# Reviewing a nanobody interface on a bacterial single-stranded DNA-binding protein

A lone tryptophan marks this site on a bacterial single-stranded DNA-binding protein. It lies on a strand between an arginine and a polar turn, while other strands present a lysine, a tyrosine and another arginine.

Target sequence: MNKVILMGRLTKKPEVKYTQQNVAVARYTLAVARRFQQKGQSEVDFINCITFGKSAEFAQKYLNKGKQIAIVGKIQVRSWENENSQKQWSTEVIVEEQYFADSKVNETEGNSFNTVEQSDDDLPF

Starting nanobody: QVQLVESGGGLVQVGGSLRLSCVVSGSVSGIKVIGWYRQAPGKRREMVADIEGDGLPLYAGSVKGRFTISRDNAKKTSYLQMNNVKPEDTGVYYCRLEAPRTYWGQGTQVTVSS

Predicted complex (target, then binder):
Amino acid sequence: MNKVILMGRLTKKPEVKYTQQNVAVARYTLAVARRFQQKGQSEVDFINCITFGKSAEFAQKYLNKGKQIAIVGKIQVRSWENENSQKQWSTEVIVEEQYFADSKVNETEGNSFNTVEQSDDDLPF
Amino acid sequence: QVQLVESGGGLVQVGGSLRLSCVVSGSVSGIKVIGWYRQAPGKRREMVADIEGDGLPLYAGSVKGRFTISRDNAKKTSYLQMNNVKPEDTGVYYCRLEAPRTYWGQGTQVTVSS
Repeated sequence: MNKVILMGRLTKKPEVKYTQQNVAVARYTLAVARRFQQKGQSEVDFINCITFGKSAEFAQKYLNKGKQIAIVGKIQVRSWENENSQKQWSTEVIVEEQYFADSKVNETEGNSFNTVEQSDDDLPF
Repeated sequence: QVQLVESGGGLVQVGGSLRLSCVVSGSVSGIKVIGWYRQAPGKRREMVADIEGDGLPLYAGSVKGRFTISRDNAKKTSYLQMNNVKPEDTGVYYCRLEAPRTYWGQGTQVTVSS
């Protein structure tokens, strides 16, 4: 089981690119507040997110810097070795579901956000 | 030292095709990203296409379906095939490499004439 649930604010407008098959790919970073804060220390985690297809189109169309959203997704970790034979790690959240979380939306009336699905059988990369 | 040398730029008619090449010279290991950017006069440099690691090629919306990026690891060369070019494709095209530092080529001019 690999599931992640996050709520945070976008640090900038999503970066959108396309595959050769014209499938949208969106990348953004969420600033996620920490529950316990210490004086003089960072209060926020910056979480790298990637999403595909209809979810990427949603991000392109509706998300901007400072927008608060909740996401459901999964963690993907890659590893590779640098020039010194040291193992390096890259972690991203693959976003499967996106929800507005601002104060003006108590409940999403349209279901397109809640039911946006990516093809589980074929990743665009 | 690492150097990127672009070639293949020039004049091309609207709807035509052009192939750009970028040869990486010097000792490079751990290539994370290789890609192409462009800059039109008075505009900011923008991403055109890139390949991260062994992942799928990705493209800017303005060129999707028309441009194809590829690479030949044996020759340490990246290619940008530009098809069905439009006037807005005019600009200086830069090769970009991240390994792990960022390296840029000097650029090659592409001019699309109507």

All structures and binding changes here are computational predictions, not experimental observations. Numbering is sequential along each chain, with no antibody scheme applied.

The starting binder relies mostly on CDR2. Its D50 and E52 form salt bridges with the target's K17 and R27, respectively. Its L58 rests against target K17, T19 and V25, and its Y59 pairs backbone to backbone with target Y18. Each candidate mutates the running best, initially this design, and is compared with it.

## CDR2 and the target's K17 to R27 stretch

D50R+L56I+P100L makes predicted binding much weaker, and the complex cannot be modelled reliably. Neither L56 nor P100 has a steady contact to lose. D50R puts a positive charge where the binder pairs with target K17, so repulsion is a plausible cause.

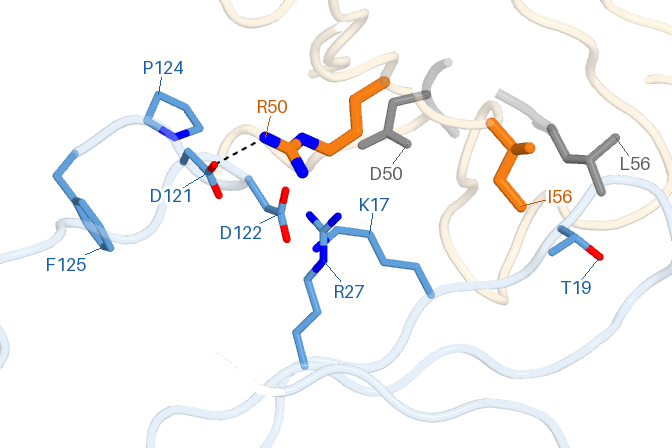
D50R and L56I near target K17, T19 and R27, with old side chains gray, new ones orange and target residues blue. Each close-up shows one of several predicted models, with close polar atoms joined by dashes; the text follows the consensus of the predictions, so the two can differ.

L56E+P57A+Y59D is predicted to be strongly deleterious, again with no dependable binding arrangement. In the running best, Y59 lies along target Y18, T19 and Q20. A short, charged aspartate may cover that surface poorly, although the nearby glutamate could also be responsible.

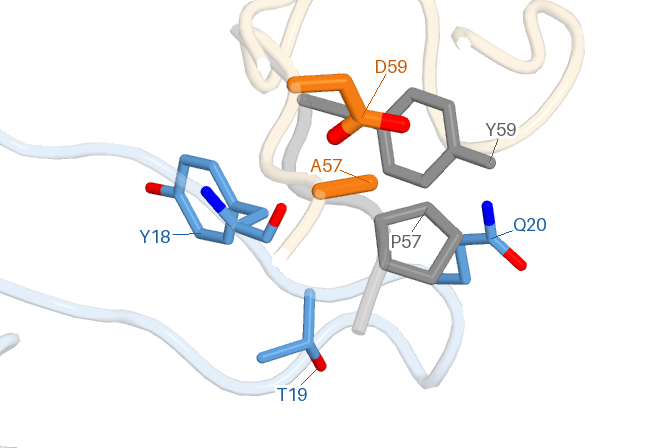
Y59D and P57A beside target Y18, T19 and Q20.

With D50Y+L56I, predicted binding is weaker. The new tyrosine leans on target K17 and hydrogen-bonds to target R27, while I56 reaches target T19. These additions apparently do not make up for the lost salt bridge to K17.

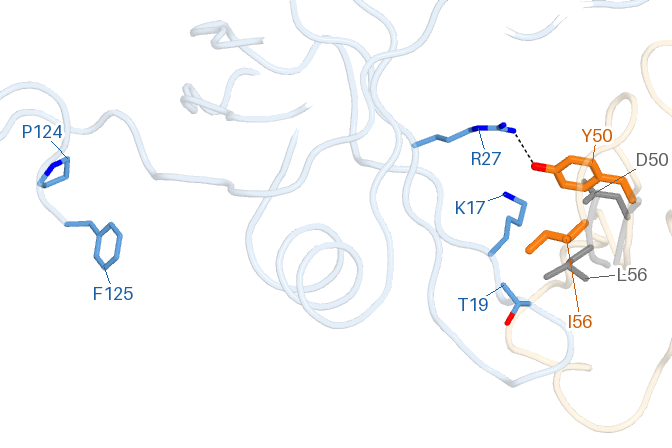
D50Y and L56I with target K17, T19 and R27.

L56W+P57H is predicted to be neutral and is not kept. The tryptophan settles against target T19 and F52, where leucine has no steady contact, and H57 stays as peripheral as the proline. There is room for a large ring at 56, but the added contact brings no evident gain.

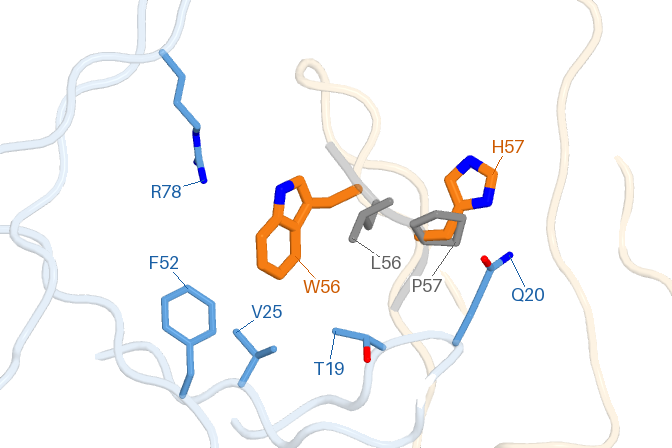
L56W and P57H near target T19, Q20, V25 and F52, with the old binder laid onto the new pose.

P57A+Y59H gives stronger predicted binding and becomes the running best. H59 keeps the backbone pairing with target Y18 and the contact with Q20, and its polar ring adds a hydrogen bond to the Y18 backbone. A57 only grazes the target. Elsewhere, binder D54 gains a salt bridge with target R78 and binder T68 meets target Q20, so the benefit may partly reflect a resettled interface.

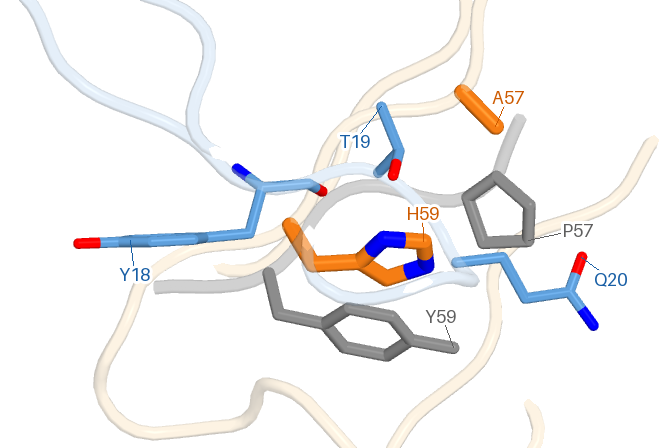
Y59H and P57A beside target Y18, T19 and Q20.

## The target's R78 to N84 strand and turn

Predicted binding is weaker with S29L+D54I+A57S. Positions 29 and 57 remain marginal, but I54 gives up the aspartate's salt bridge with target R78 and its contact with W80. That loss is the likeliest explanation, even though binder E52 picks up a salt bridge with target K17.

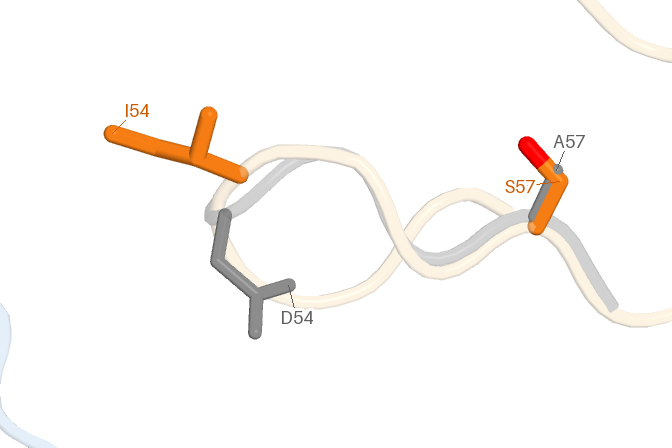
D54I and A57S, with the old binder laid onto the new pose and no target residue close enough to draw.

A99S+P100S is predicted to be beneficial, and both mutations join the running best. These CDR3 positions previously have no steady hold on the target. Now both serines hydrogen-bond to target E83, with S100 also using its backbone and touching target N82. Small hydroxyl groups suit a carboxylate, and removing proline frees a backbone NH. Binder V2, G30 and K32 also engage target E83, E81 and W80, respectively.

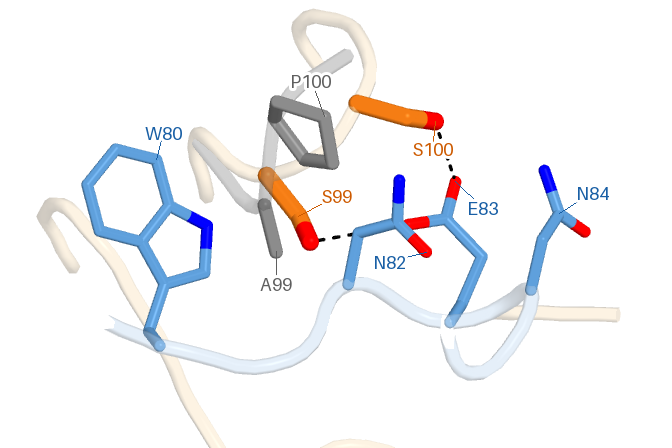
P100S and A99S with target W80, N82, E83 and N84, the old binder laid onto the new pose.

For A57G+S100G+Y103L, predicted binding is weaker. G100 loses the serine's hydrogen bonds to target E83, and L103 loses the tyrosine's bond and packing there, while position 57 remains peripheral. Binder R101 forms a salt bridge with E83, but this seems insufficient to replace the hydroxyl groups.

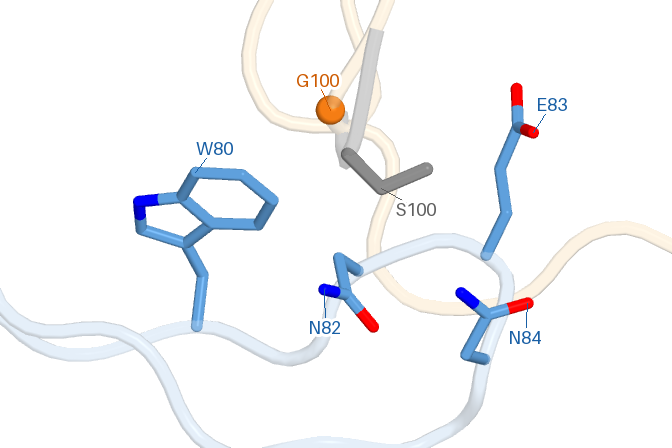
S100G near target W80, N82, E83 and N84.

V28H+S29L+G53V yields stronger predicted binding and is carried forward as the running best. H28 hydrogen-bonds to the backbone of target E81, and V53 nestles against target R78 and W80, where neither original residue has a steady contact. Valine's compact hydrophobic branch plausibly suits the indole and the arginine's aliphatic stem. L29 has no stable partner. Binder I31 gains contact with target N82, while binder G30 loses its backbone bond to E81.

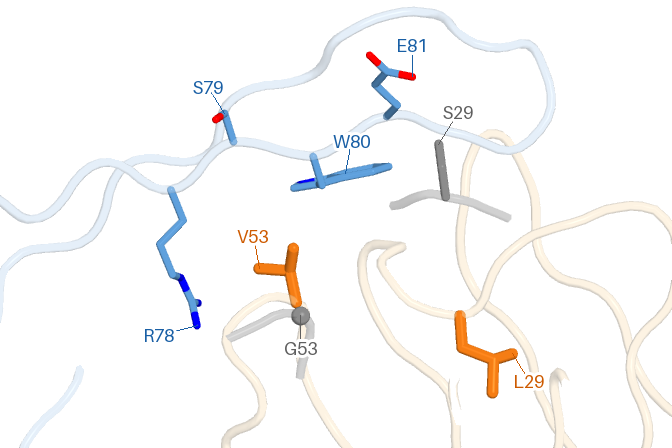
G53V and S29L near target R78, S79, W80 and E81.

H28V+V53R is predicted to be strongly deleterious. Restoring valine at 28 removes the bond to target E81. R53 still touches target W80 but no longer R78, and binder E52 loses a salt bridge to R78. Placing one arginine near another may disturb this patch, though the two mutations are not separated.

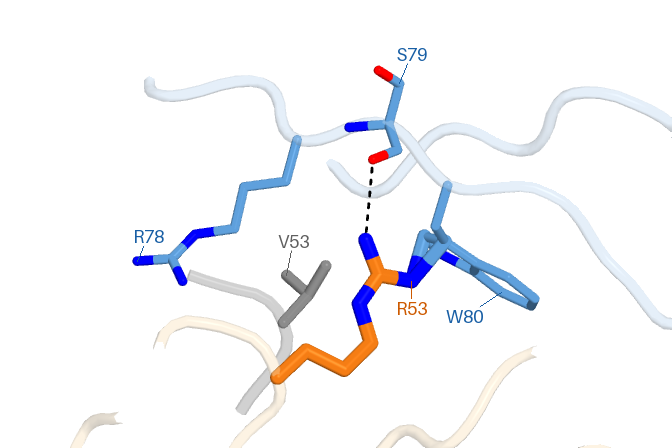
V53R beside target R78, S79 and W80.

## Contacts across both patches

E52Y+V53M+S100H leaves predicted binding much weaker. Y52 trades salt bridges with target R27 and R78 for a hydrogen bond and packing with R27 alone. M53 has no steady contact, and H100 loses the serine's bonds to target E83. Any of these could matter, but the fit at 53 and 100 seems to need compact side chains.

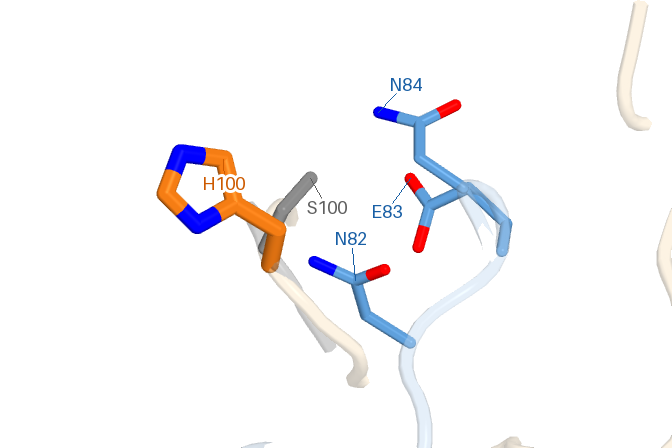
S100H near target N82, E83 and N84.

Predicted binding is also much weaker for K32R+D50V+A57L. R32 preserves the contact with target W80, and L57 stays at the margin. V50 cannot form the salt bridge with target K17, and binder E52 takes up that lysine without rescuing the candidate. Binder V2, H28 and I31 also lose their contacts with the target's E81 to E83 segment.

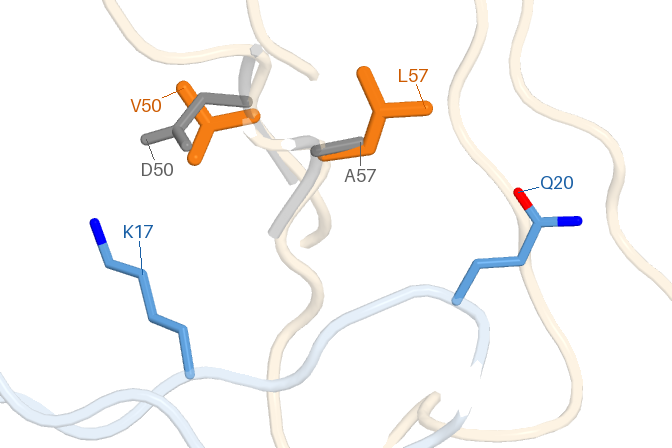
A57L and D50V with target K17 and Q20.

H28A+I31K+L58E is predicted to be strongly deleterious, and no trustworthy complex emerges. It replaces residues that engage target E81, N82 and the patch formed by K17, T19 and V25. Putting a charge in place of L58 on that partly nonpolar surface may be costly, but the individual effects are unknown.

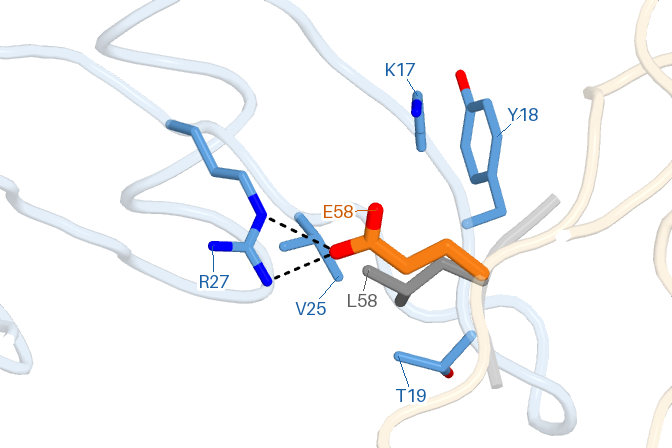
L58E near target K17, Y18, T19, V25 and R27.

With L56E+Y103L, predicted binding is much weaker. L103 again forfeits the hydrogen bond and packing with target E83, and binder V2, H28 and I31 lose their nearby contacts. E56 only brushes target T19. Leucine at 56 lies loosely near target I50 and F52, a hydrophobic setting that may disfavor glutamate.

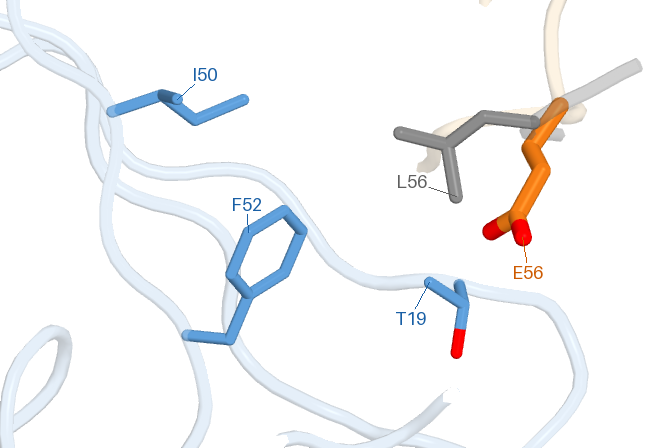
L56E near target T19, I50 and F52.

## CDR1 and CDR2 along the target strands

G30A+I31L is predicted to be neutral, so the running best stays unchanged. A30, like glycine, only skims target W80 and E81, while L31 preserves the isoleucine's contact with target N82. These conservative mutations appear to fit the existing interface.

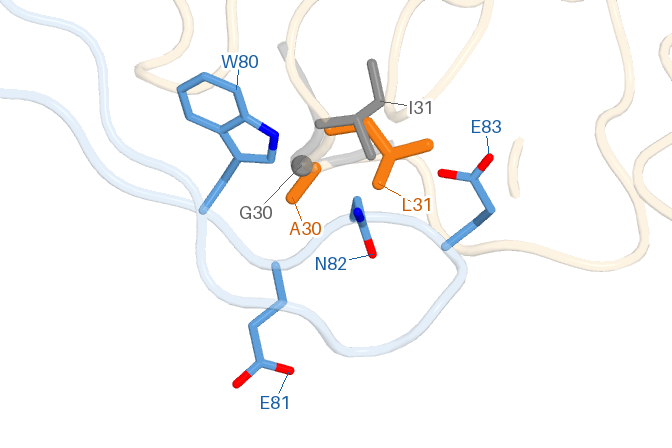
I31L and G30A beside target W80, E81, N82 and E83.

I31L+D50Y produces much weaker predicted binding. L31 shifts from target N82 to W80 and E81, pairing with the E81 backbone, and binder K32 loses contact with W80. Y50 again touches target K17 and hydrogen-bonds to R27 in place of the salt bridge. Since I31L is tolerated alongside G30A, D50Y is the likelier cause.

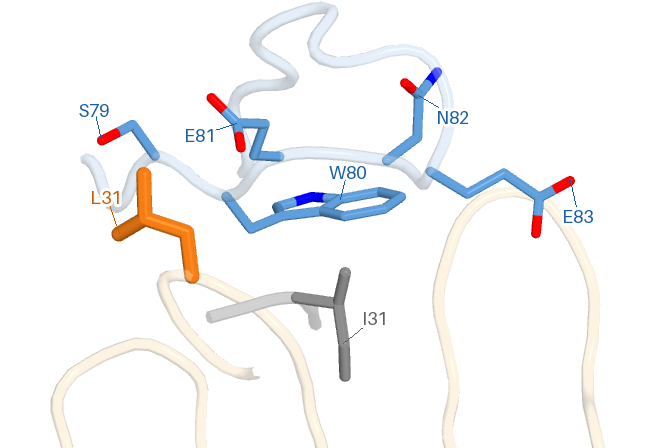
I31L near the target segment from S79 to E83.

G30Q+A57W is predicted to be strongly deleterious, leaving the binder's placement uncertain. Both original residues make only glancing contact, G30 near target W80 and E81, and A57 near target Y18 to Q20. The larger side chains may crowd these strands, but the contacts do not establish a cause.

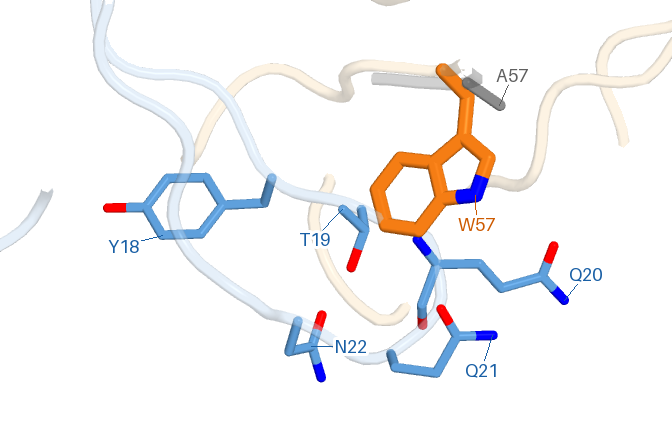
A57W near target Y18 to N22, with the variant laid onto the earlier design's pose.

## The whole interface

The best design overall carries V28H+S29L+G53V+P57A+Y59H+A99S+P100S. Its predicted binding is much stronger than that of the start, and its interface is modelled with confidence.

Final nanobody: QVQLVESGGGLVQVGGSLRLSCVVSGSHLGIKVIGWYRQAPGKRREMVADIEVDGLALHAGSVKGRFTISRDNAKKTSYLQMNNVKPEDTGVYYCRLESSRTYWGQGTQVTVSS

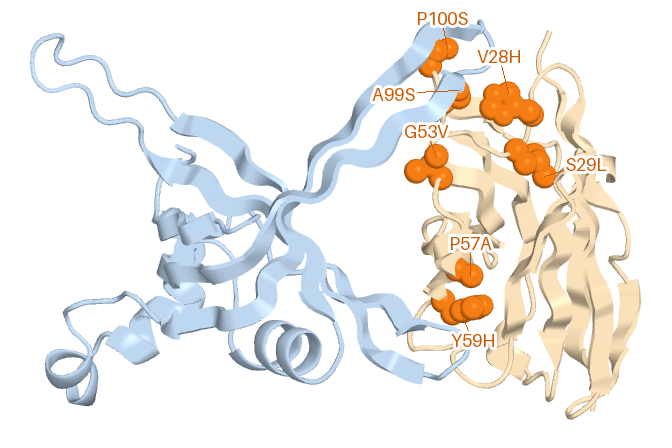
The final complex, with the target pale blue, the binder pale orange and side chains that differ from the start as orange spheres.

The predictions favor acidic binder residues facing the target's basic ones: D50 for K17, E52 for R27 and R78, and D54 for R78. Every candidate that removes one of these acids has weaker predicted binding, although each also carries other mutations.

Along the target's K17 to V25 stretch, the modelled preference is for hydrophobic L58 and for H59, which hydrogen-bonds to the Y18 backbone. Target R78 and W80 suit a compact hydrophobe such as binder V53. At the turn, target E83 favors hydroxyl donors from binder S99, S100 and Y103, supported by binder H28 on the E81 backbone and isoleucine or leucine at 31 against N82.

The predictions argue against acids at binder positions 56, 58 and 59, long side chains at 53, loss of the CDR3 hydroxyls, and enlarging 30 and 57 together. Extra bulk at 56 is tolerated without predicted benefit, so new contacts appear less valuable than keeping the charge pairs and hydrogen bonds intact.